Substitutions in an antibody Fv modelled against a formate dehydrogenase subunit

The target is a putative NAD-dependent formate dehydrogenase gamma subunit from Sphingomonadales.

Target sequence: MGRLMLASALEEIVVRHAAREGPLLPILHDVQREQGYIGEADVRRIAQALNLSRAEVSGVVSFYHDFRRAPEPLPVLKLCRAEACQARGGEALARRAEERSSGRVKVEPVYCLGLCSVGPSAMVGDTVHARLDPDALDALIETIA

Starting Fv, with VH and VL each numbered sequentially: VH: DVQLQESGPSLVKPSQTLSLTCSVTGDSITSDLWSWIRKFPGNRLEYMGYVADDGKTYYNPSLKSRISITRDTSKNQYYLDLNSVTTEDTATYYCANFLGYYWGQGTLVTVSA VL: DIVLTQSPATLSVTPGNSVSLSCRASQSVLRYLHWYQQKSHESPRLLIKFVSTLMSGIPSRFSGSGSGTDFTLSINSVETEDFGMYFCQQLLGTNLTFGGGTKLEIK

Predicted complex (target, then binder):
């Protein structure tokens, strides 16, 4: 889950744990639980708040296997590229999805969802979306981005 | 809904121990950190200390030799003991959670002979 | 100890006007600063957490700014219900402290 934290969320995590001894690991675990990874800005702000060097904080992040330094992979939108869906404008929707995602959503092809009679169609996780038009596609991308 | 309520004597004699209880409802006291704060005549607030979720305590250095904060998780209460009080300890005493989201109504304690 | 100095100690204002209340820290508290309001015979109420995050139910005429050592609480178009005491509090570390307060009063 690679969502951006609200501006005060890191401060609330930090102050709750800094209220007692040994705050660094609990802080890092909460940041990763909330954001999905430990970013460079998070390392800097945590180091400042705890009066540690950035190297000390980074060293702990690198030492513990469970911490990630990079965001989770993007949400995935699978668009049907079967010929029946292409006849109904699937290729144009695929190009639109690439343009509208702007690096926020990974667009992948899928072949034969079993829904060609109600195409164009897409899949997000386990959820199927049928009868997509450009407006519905745009709305779906904004929902999952 | 978290609610806090202070209880205890309203009058304490000098040199005695001031003892107050904070009763917490709507949440377990092991789920948060819990504070005592007081307001003096003249509207000055003083942070007295807190008990953390692991039971460790942290006190204002100016009170460290006289203050004790304890808790009873089975009663969902935490307590303030302030030893060797003087008239300068006359104040309204509040319990609150650490981040200041929830406060008791406050109880006035007068220290007088 | 981190000392918080609030100024002015008293601020007289006509309703409808805007005011700013100052809180200065003796050393950096980064963004670990809260603002409270306390009206007569009431408990303190948290208005703004972590410098600038408005608590739920607090009117949008309240705002906070600053970082490090210099912090401001602003009230646009003061209403009669806003009169009372205002306190800043720092939360950096284990020795939390309050400022001395600013009294906001009519006229």
């Amino acid at each position: 889950m690679g969502r951006l934290m609200l501006a005060s969320a890191l401060e609330e995590i930090v102050v709750r744990h800094a209220a007692r001894e040994g705050p660094l690991l609990p802080i890092l675990h909460d940041v990763q639980r909330e954001q999905g990874y430990i970013g460079e800005a998070d390392v800097r702000r945590i180091a400042q708040a705890l009066n540690l060097s950035r190297a000390e904080v980074s060293g702990v992040v690198s030492f513990y296997h469970d911490f990630r330094r990079a965001p989770e992979p993007l949400p995935v939108l699978k668009l049907c590229r079967a010929e029946a869906c292409q006849a109904r404008g699937g290729e144009a929707l695929a190009r639109r999805a690439e343009e509208r995602s702007s690096g926020r959503v990974k667009v992948e092809p899928v072949y034969c969802l079993g829904l060609c009679s109600v195409g164009p169609s897409a899949m997000v996780g386990d959820t199927v979306h049928a009868r997509l038009d450009p407006d519905a596609l745009d709305a779906l991308i904004e929902t999952i981005a | 809904d978290v609610q806090l309520q202070e209880s205890g004597p309203s009058l304490v004699k000098p040199s005695q121990t001031l003892s107050l209880t904070c009763s917490v409802t709507g949440d377990s006291i092991t789920s948060d950190l819990w504070s005592w704060i007081r307001k003096f005549p003249g509207n000055r607030l003083e942070y007295m200390g807190y008990v953390a979720d692991d039971g460790k305590t942290y006190y204002n250095p100016s009170l460290k030799s006289r203050i004790s904060i304890t808790r009873d998780t089975s009663k969902n209460q935490y307590y303030l003991d302030l030893n060797s009080v003087t008239t300068e300890d006359t104040a309204t005493y509040y319990c609150a959670n650490f981040l200041g989201y929830y406060w008791g109504q406050g109880t006035l304690v007068t220290v007088s002979a | 100890d981190i000392v918080l100095t609030q100024s002015p100690a008293t601020l007289s204002v006509t309703p409808g006007n805007s005011v700013s209340l100052s809180c200065r820290a003796s050393q950096s508290v980064l963004r670990y600063l809260h603002w409270y309001q306390q009206k007569s015979h009431e408990s303190p109420r948290l208005l703004i957490k972590f410098v600038s995050t408005l608590m739920s139910g607090i009117p949008s005429r309240f705002s906070g700014s600053g970082s490090g050592t210099d912090f401001t609480l602003s009230i646009n178009s003061v209403e009669t219900e806003d009169f009372g005491m205002y306190f800043c509090q720092q939360l950096l570390g284990t020795n939390l402290t309050f400022g001395g307060g600013t009294k906001l009063e009519i006229k």

All structures here, and every gain, loss or tie between designs, are computed predictions rather than measurements.

1. The first variant carries VL F50L, in CDR-L2. In the starting design, which serves as the template, F50 lies against target residues S8, E11, E12 and V15, along one face of a helix. The variant scores below the template. It yields no reliable model of the complex, so the contacts of the leucine are unknown. Leucine keeps the hydrophobic character but lacks the broad, flat ring, and it may be unable to cover a patch that spans about two helical turns. F50 stays.

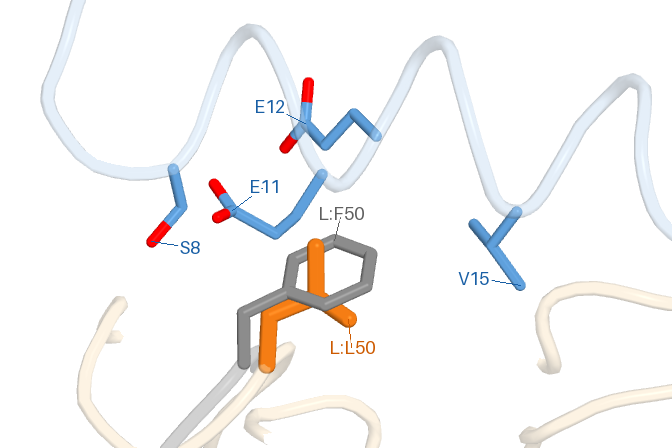
VL F50L beside target S8, E11, E12 and V15, with the old side chain in gray, the new one in orange and target residues in blue. Each close-up shows one of several predicted models, with close polar atoms joined by dashes; the description keeps to bonds found in a majority of the models.

2. VL T53S removes a methyl group from a CDR-L2 threonine that rests against target S8. The result is level with the template. The serine forms a hydrogen bond to S8, so a packing contact gives way to a polar one. Either small hydroxyl-bearing side chain seems to suit this neighbour, and the template keeps T53.

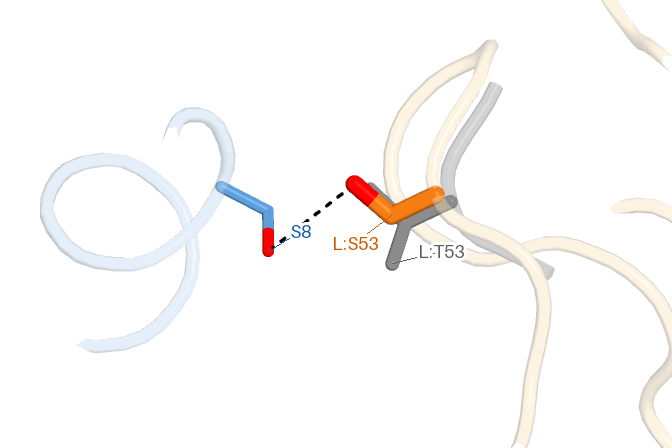
VL T53S with target S8.

3. In CDR-L3, VL T94 touches target A19, in the loop that follows the helix. The substitution T94V replaces its hydroxyl with a methyl and leaves the shape much the same. This variant scores above the template. The valine has no persistent contact with the target, however. VH Y50 also loses both its packing on target A19 and its hydrogen bond to that residue's backbone, and VH K56 loses a salt bridge to target E21. These losses do not explain the gain, although they suggest that contacts along this part of the target loop are dispensable. T94V enters the template.

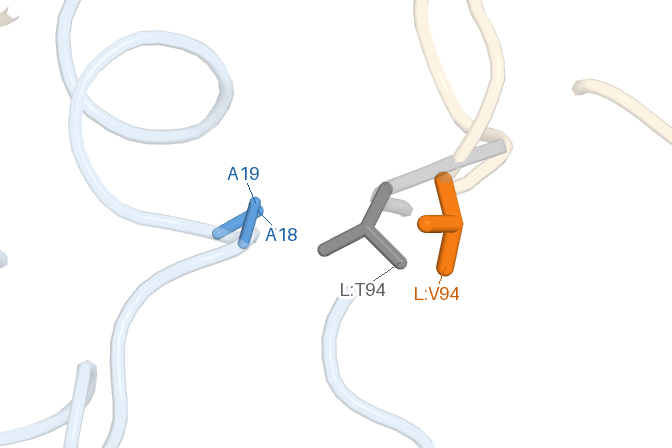
VL T94V with target A18 and A19.

4. VL Y32I changes a CDR-L1 tyrosine that packs against target E11, V14 and V15 on one helix and A49 on another. The variant falls far below the template, and no dependable placement on the target emerges. Isoleucine is shorter and branches close to the backbone, so it probably cannot reach across both helices as the ring does. Hydrophobicity alone appears insufficient here. Y32 is retained.

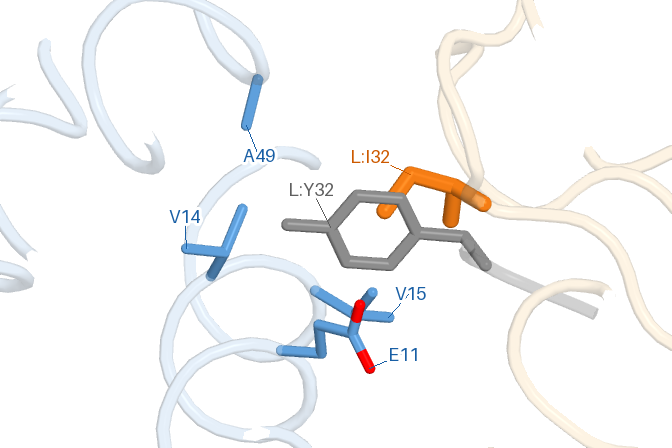
VL Y32I with target E11, V14, V15 and A49.

5. VH D54, in CDR-H2, forms a salt bridge with target R20. D54E keeps the negative charge and extends it by one methylene. The variant and the template score about the same. The glutamate makes no lasting target contact. Elsewhere, VH Y50 and F98 pick up contacts with target A19 and VH L99 with target V15, while VH L33 loses its packing on target R16. The salt bridge may be worth little, as is common for ion pairs exposed to water, or the new packing may offset its loss. The template keeps D54.

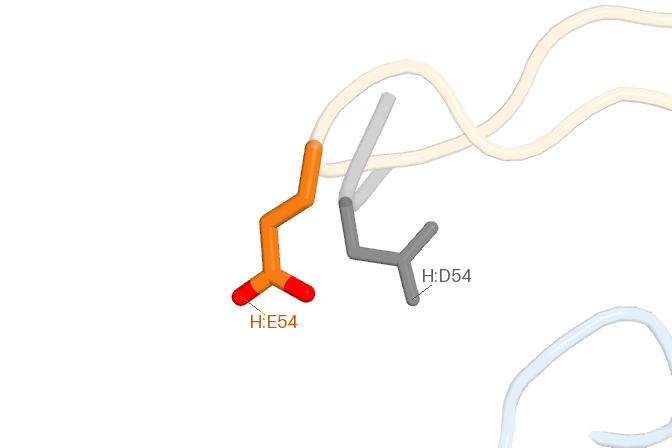
VH D54E, with the earlier binder superimposed on the variant's pose and no target residue near enough to draw.

6. VL F50K puts a flexible, positively charged side chain in place of the ring that covers target S8, E11, E12 and V15. It scores far below the template. The complex cannot be modelled with confidence, so there is no evidence that the lysine pairs with either glutamate. Together with F50L, this suggests that the helix face favours a flat packing surface, and that a complementary charge does not make up for losing it. The substitution is dropped.

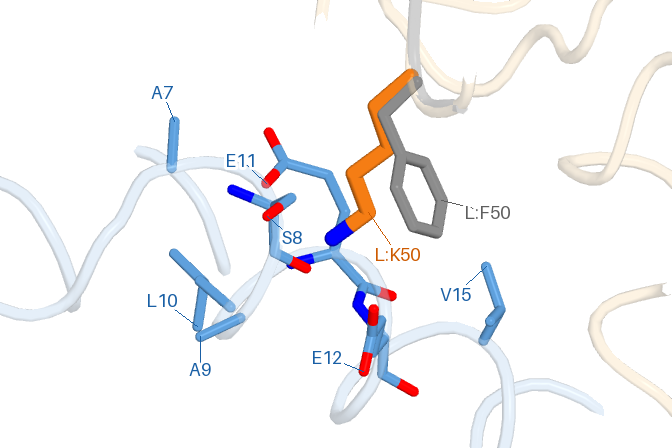
VL F50K, with the variant superimposed on the earlier design's pose, near target A7, S8, A9, L10, E11, E12 and V15.

7. The next substitution is VL L96F, in CDR-L3, where the leucine has no consistent contact with the target. The variant comes out above the template. The phenylalanine packs against target V15, and further contacts appear between VL L91 and V15 and between VH F98 and target R16. The larger ring probably fills space that leucine leaves open, completing a hydrophobic enclosure around the valine. The template now carries VL T94V and L96F.

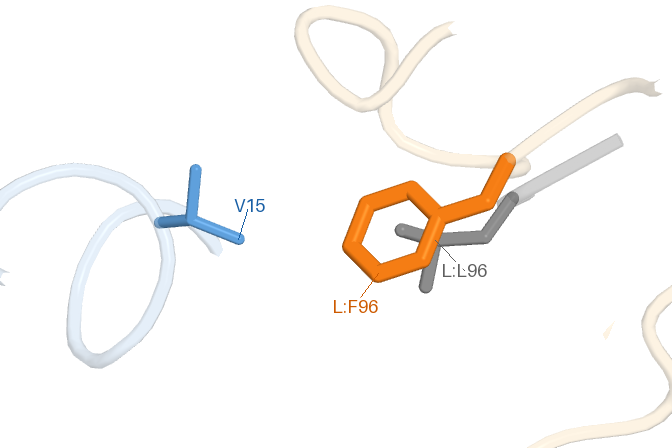
VL L96F with target V15.

8. With VL F50D, a short acidic side chain replaces the phenylalanine lying on target S8, E11, E12 and V15. The score is far below that of the template, and the variant finds no convincing pose. Aspartate removes most of the packing surface and would bring a negative charge close to two glutamates. Repulsion may contribute, but leucine and lysine also score lower, so the loss of the ring is the likeliest common cause. F50 remains in place.

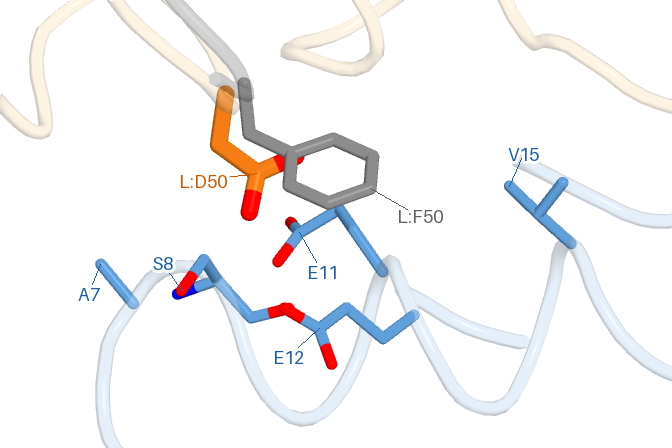
VL F50D, with the variant superimposed on the earlier design's pose, near target A7, S8, E11, E12 and V15.

9. VL Y32F removes only the hydroxyl from the tyrosine that contacts target E11, V14, V15 and A49. This variant ties with the template. The phenylalanine packs against the same residues on both helices. Set beside Y32I, the result points to the aromatic ring as the useful part of the side chain, with the hydroxyl adding little. The template continues with Y32.

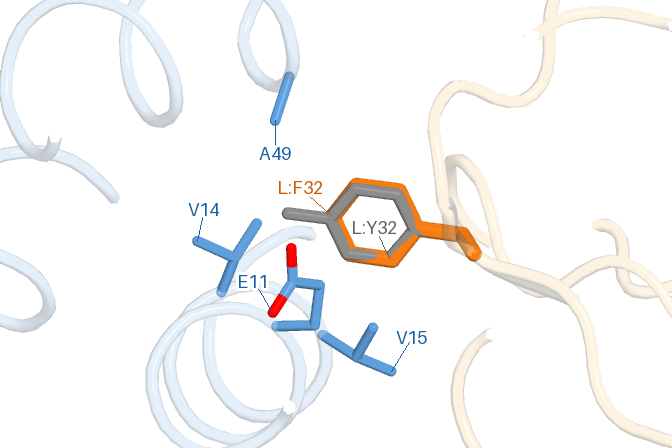
VL Y32F with target E11, V14, V15 and A49.

10. At the same position, VL Y32N exchanges the ring that rests on target E11, V14, V15 and A49 for a small amide. The variant lands far below the template. No trustworthy model of the complex results. Asparagine is short and polar, and is likely a poor partner for a patch made largely of valine and alanine. The pattern across isoleucine, phenylalanine and asparagine fits a need for an aromatic side chain, and Y32 is kept.

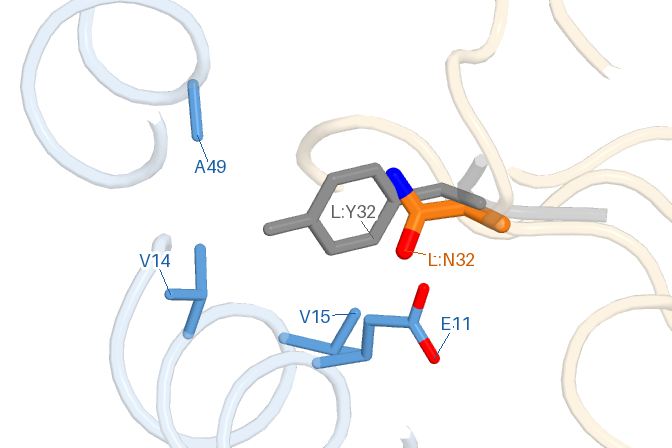
VL Y32N with target E11, V14, V15 and A49.

11. VH L33, in CDR-H1, only grazes target R16. The variant L33N offers a polar side chain of similar size, and it scores above the template. The asparagine forms a hydrogen bond to the backbone of R16. Alongside this, VH D32 gains a salt bridge to R16, VH Y101 packs on target E12, and VL K49 forms a hydrogen bond to target S8. R16 sits near the end of its helix, where backbone groups often lack partners, so an amide plausibly serves better than a loosely placed leucine. L33N joins the two VL substitutions in the template.

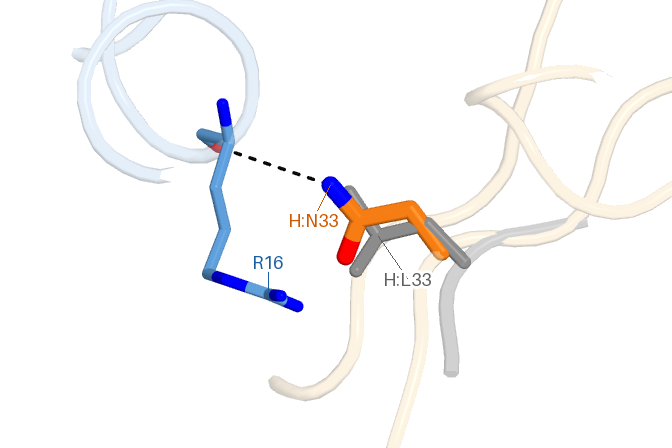
VH L33N with target R16.

12. VH L99I swaps the CDR-H3 leucine, which packs against target E12 and V15, for its isomer. The score is essentially unchanged. Isoleucine touches the same target residues, although the salt bridge between VL K49 and target E12 is lost. This position appears to accept either branching pattern, provided that a nonpolar side chain covers V15 and the aliphatic part of E12. L99 stays in the template.

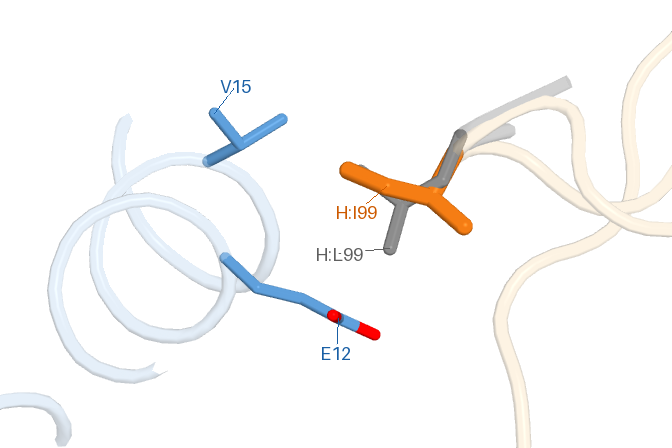
VH L99I with target E12 and V15.

13. VH L99E introduces a negative charge where the leucine meets target E12 and V15. The variant scores below the template. The glutamate holds no stable contact with the target. VH Y101 also stops packing on E12, and VL K49 loses both its hydrogen bond and its packing with target S8. A carboxylate is probably repelled by E12 and costly to bury against V15, whereas leucine and isoleucine face neither problem. The substitution is not carried forward.

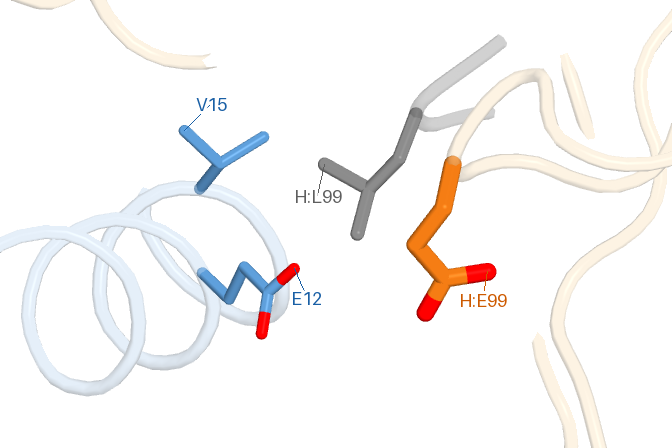
VH L99E with target E12 and V15.

14. In CDR-H2, VH D53 forms a salt bridge with target R20, and D53E lengthens this acidic side chain. The variant scores on a par with the template. The glutamate pairs with target R16 instead of R20. With both arginines within reach, one ion pair seems to replace the other at little cost or benefit. The template retains D53.

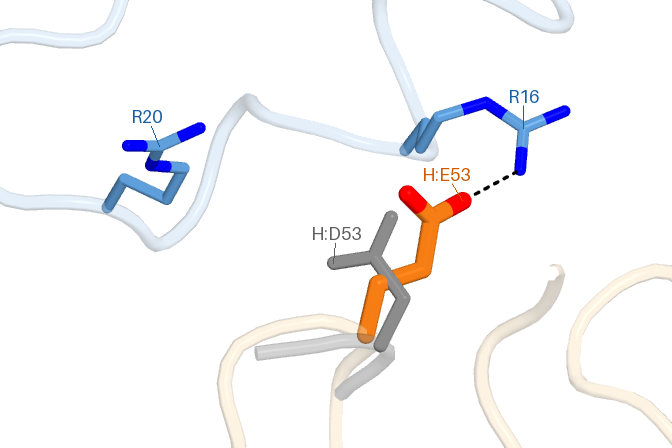
VH D53E with target R16 and R20.

15. VH F98V shrinks a CDR-H3 residue that packs against target V15 and R16. There is no appreciable change in score. The valine only brushes V15, the salt bridge from VH D32 to target R16 disappears, and VL K49 loses its hydrogen bond and packing with target S8. Meanwhile, VH Y50 packs on target A19 and forms a hydrogen bond to its backbone, and VL V94 contacts target A18. These new contacts may compensate, which would make this ring more replaceable than those at VL 32 and 50. F98 is left as it is.

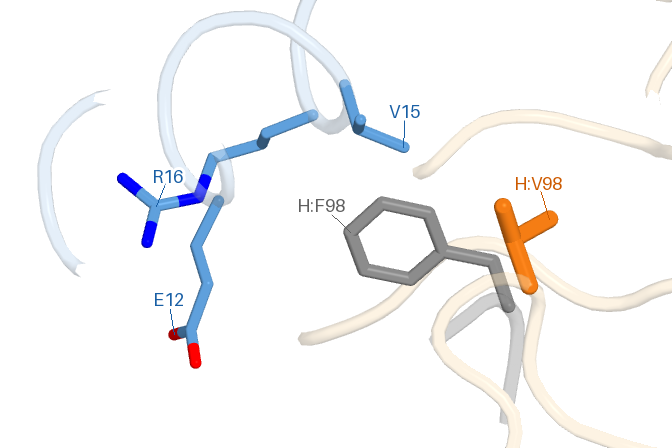
VH F98V with target E12, V15 and R16.

16. VH Y101, in CDR-H3, both packs on target E12 and forms a hydrogen bond with it. Y101K places a positive charge at this position. The variant scores about even with the template. The lysine does not settle on E12 or any other target residue, and both the VH D32 salt bridge to target R16 and the VL K49 hydrogen bond to target S8 are lost. The contacts do not account for the tie, but they suggest that these polar interactions are not individually essential. Y101 is kept.

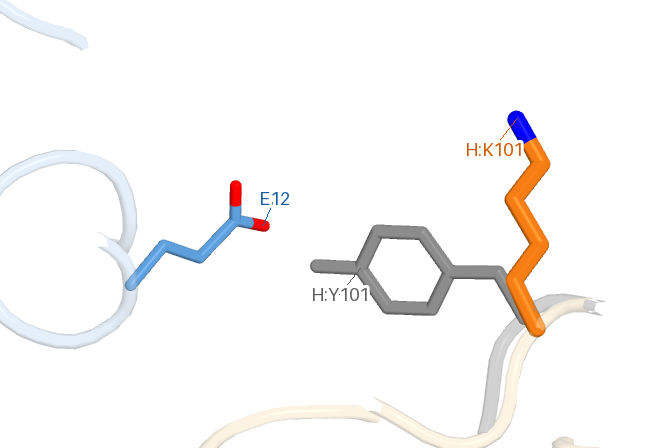
VH Y101K with target E12.

The best design overall is variant 11, which combines VL T94V, VL L96F and VH L33N. It scores far above the starting design, and its interface is predicted with moderate confidence.

Final Fv: VH: DVQLQESGPSLVKPSQTLSLTCSVTGDSITSDNWSWIRKFPGNRLEYMGYVADDGKTYYNPSLKSRISITRDTSKNQYYLDLNSVTTEDTATYYCANFLGYYWGQGTLVTVSA VL: DIVLTQSPATLSVTPGNSVSLSCRASQSVLRYLHWYQQKSHESPRLLIKFVSTLMSGIPSRFSGSGSGTDFTLSINSVETEDFGMYFCQQLLGVNFTFGGGTKLEIK

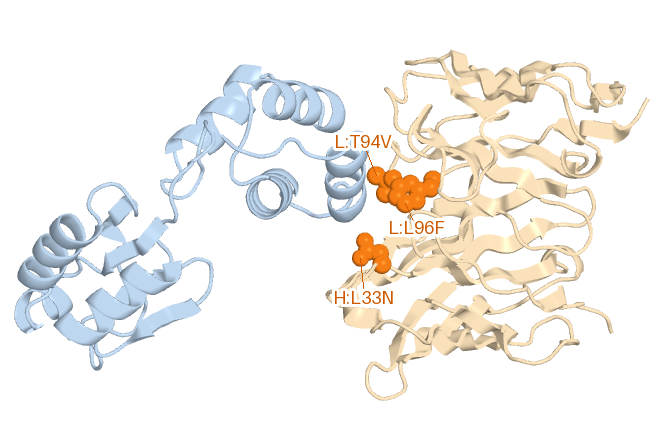
The whole final complex, with the target in pale blue, the Fv in pale orange and the side chains that differ from the start as orange spheres.

For this target, the predictions favour a hydrophobic cluster built around target V15 and the neighbouring helix surface. The most sensitive positions tested are VL 32 and VL 50. VL 32 needs an aromatic ring, tyrosine or phenylalanine, to span target E11, V14, V15 and A49. At VL 50, phenylalanine on target S8, E11, E12 and V15 is preferred to every replacement tried. Phenylalanine at VL 96 extends the cluster, and leucine or isoleucine at VH 99 covers target E12 and V15. Valine is favoured over threonine at VL 94, for reasons the contacts leave unclear.

At the polar edge, the models prefer asparagine at VH 33, where it reaches the backbone of target R16. Acidic residues at VH 32, 53 and 54 face target R16 and R20, although lengthening the side chain at 53 or 54 brings no gain. VL 53, VH 98 and VH 101 each tolerate the substitution tried. The changes to avoid are non-aromatic side chains at VL 32 or VL 50 and an acid at VH 99. The target's glutamates are not in themselves a reason to add lysine, which scores far lower at VL 50 and no higher at VH 101.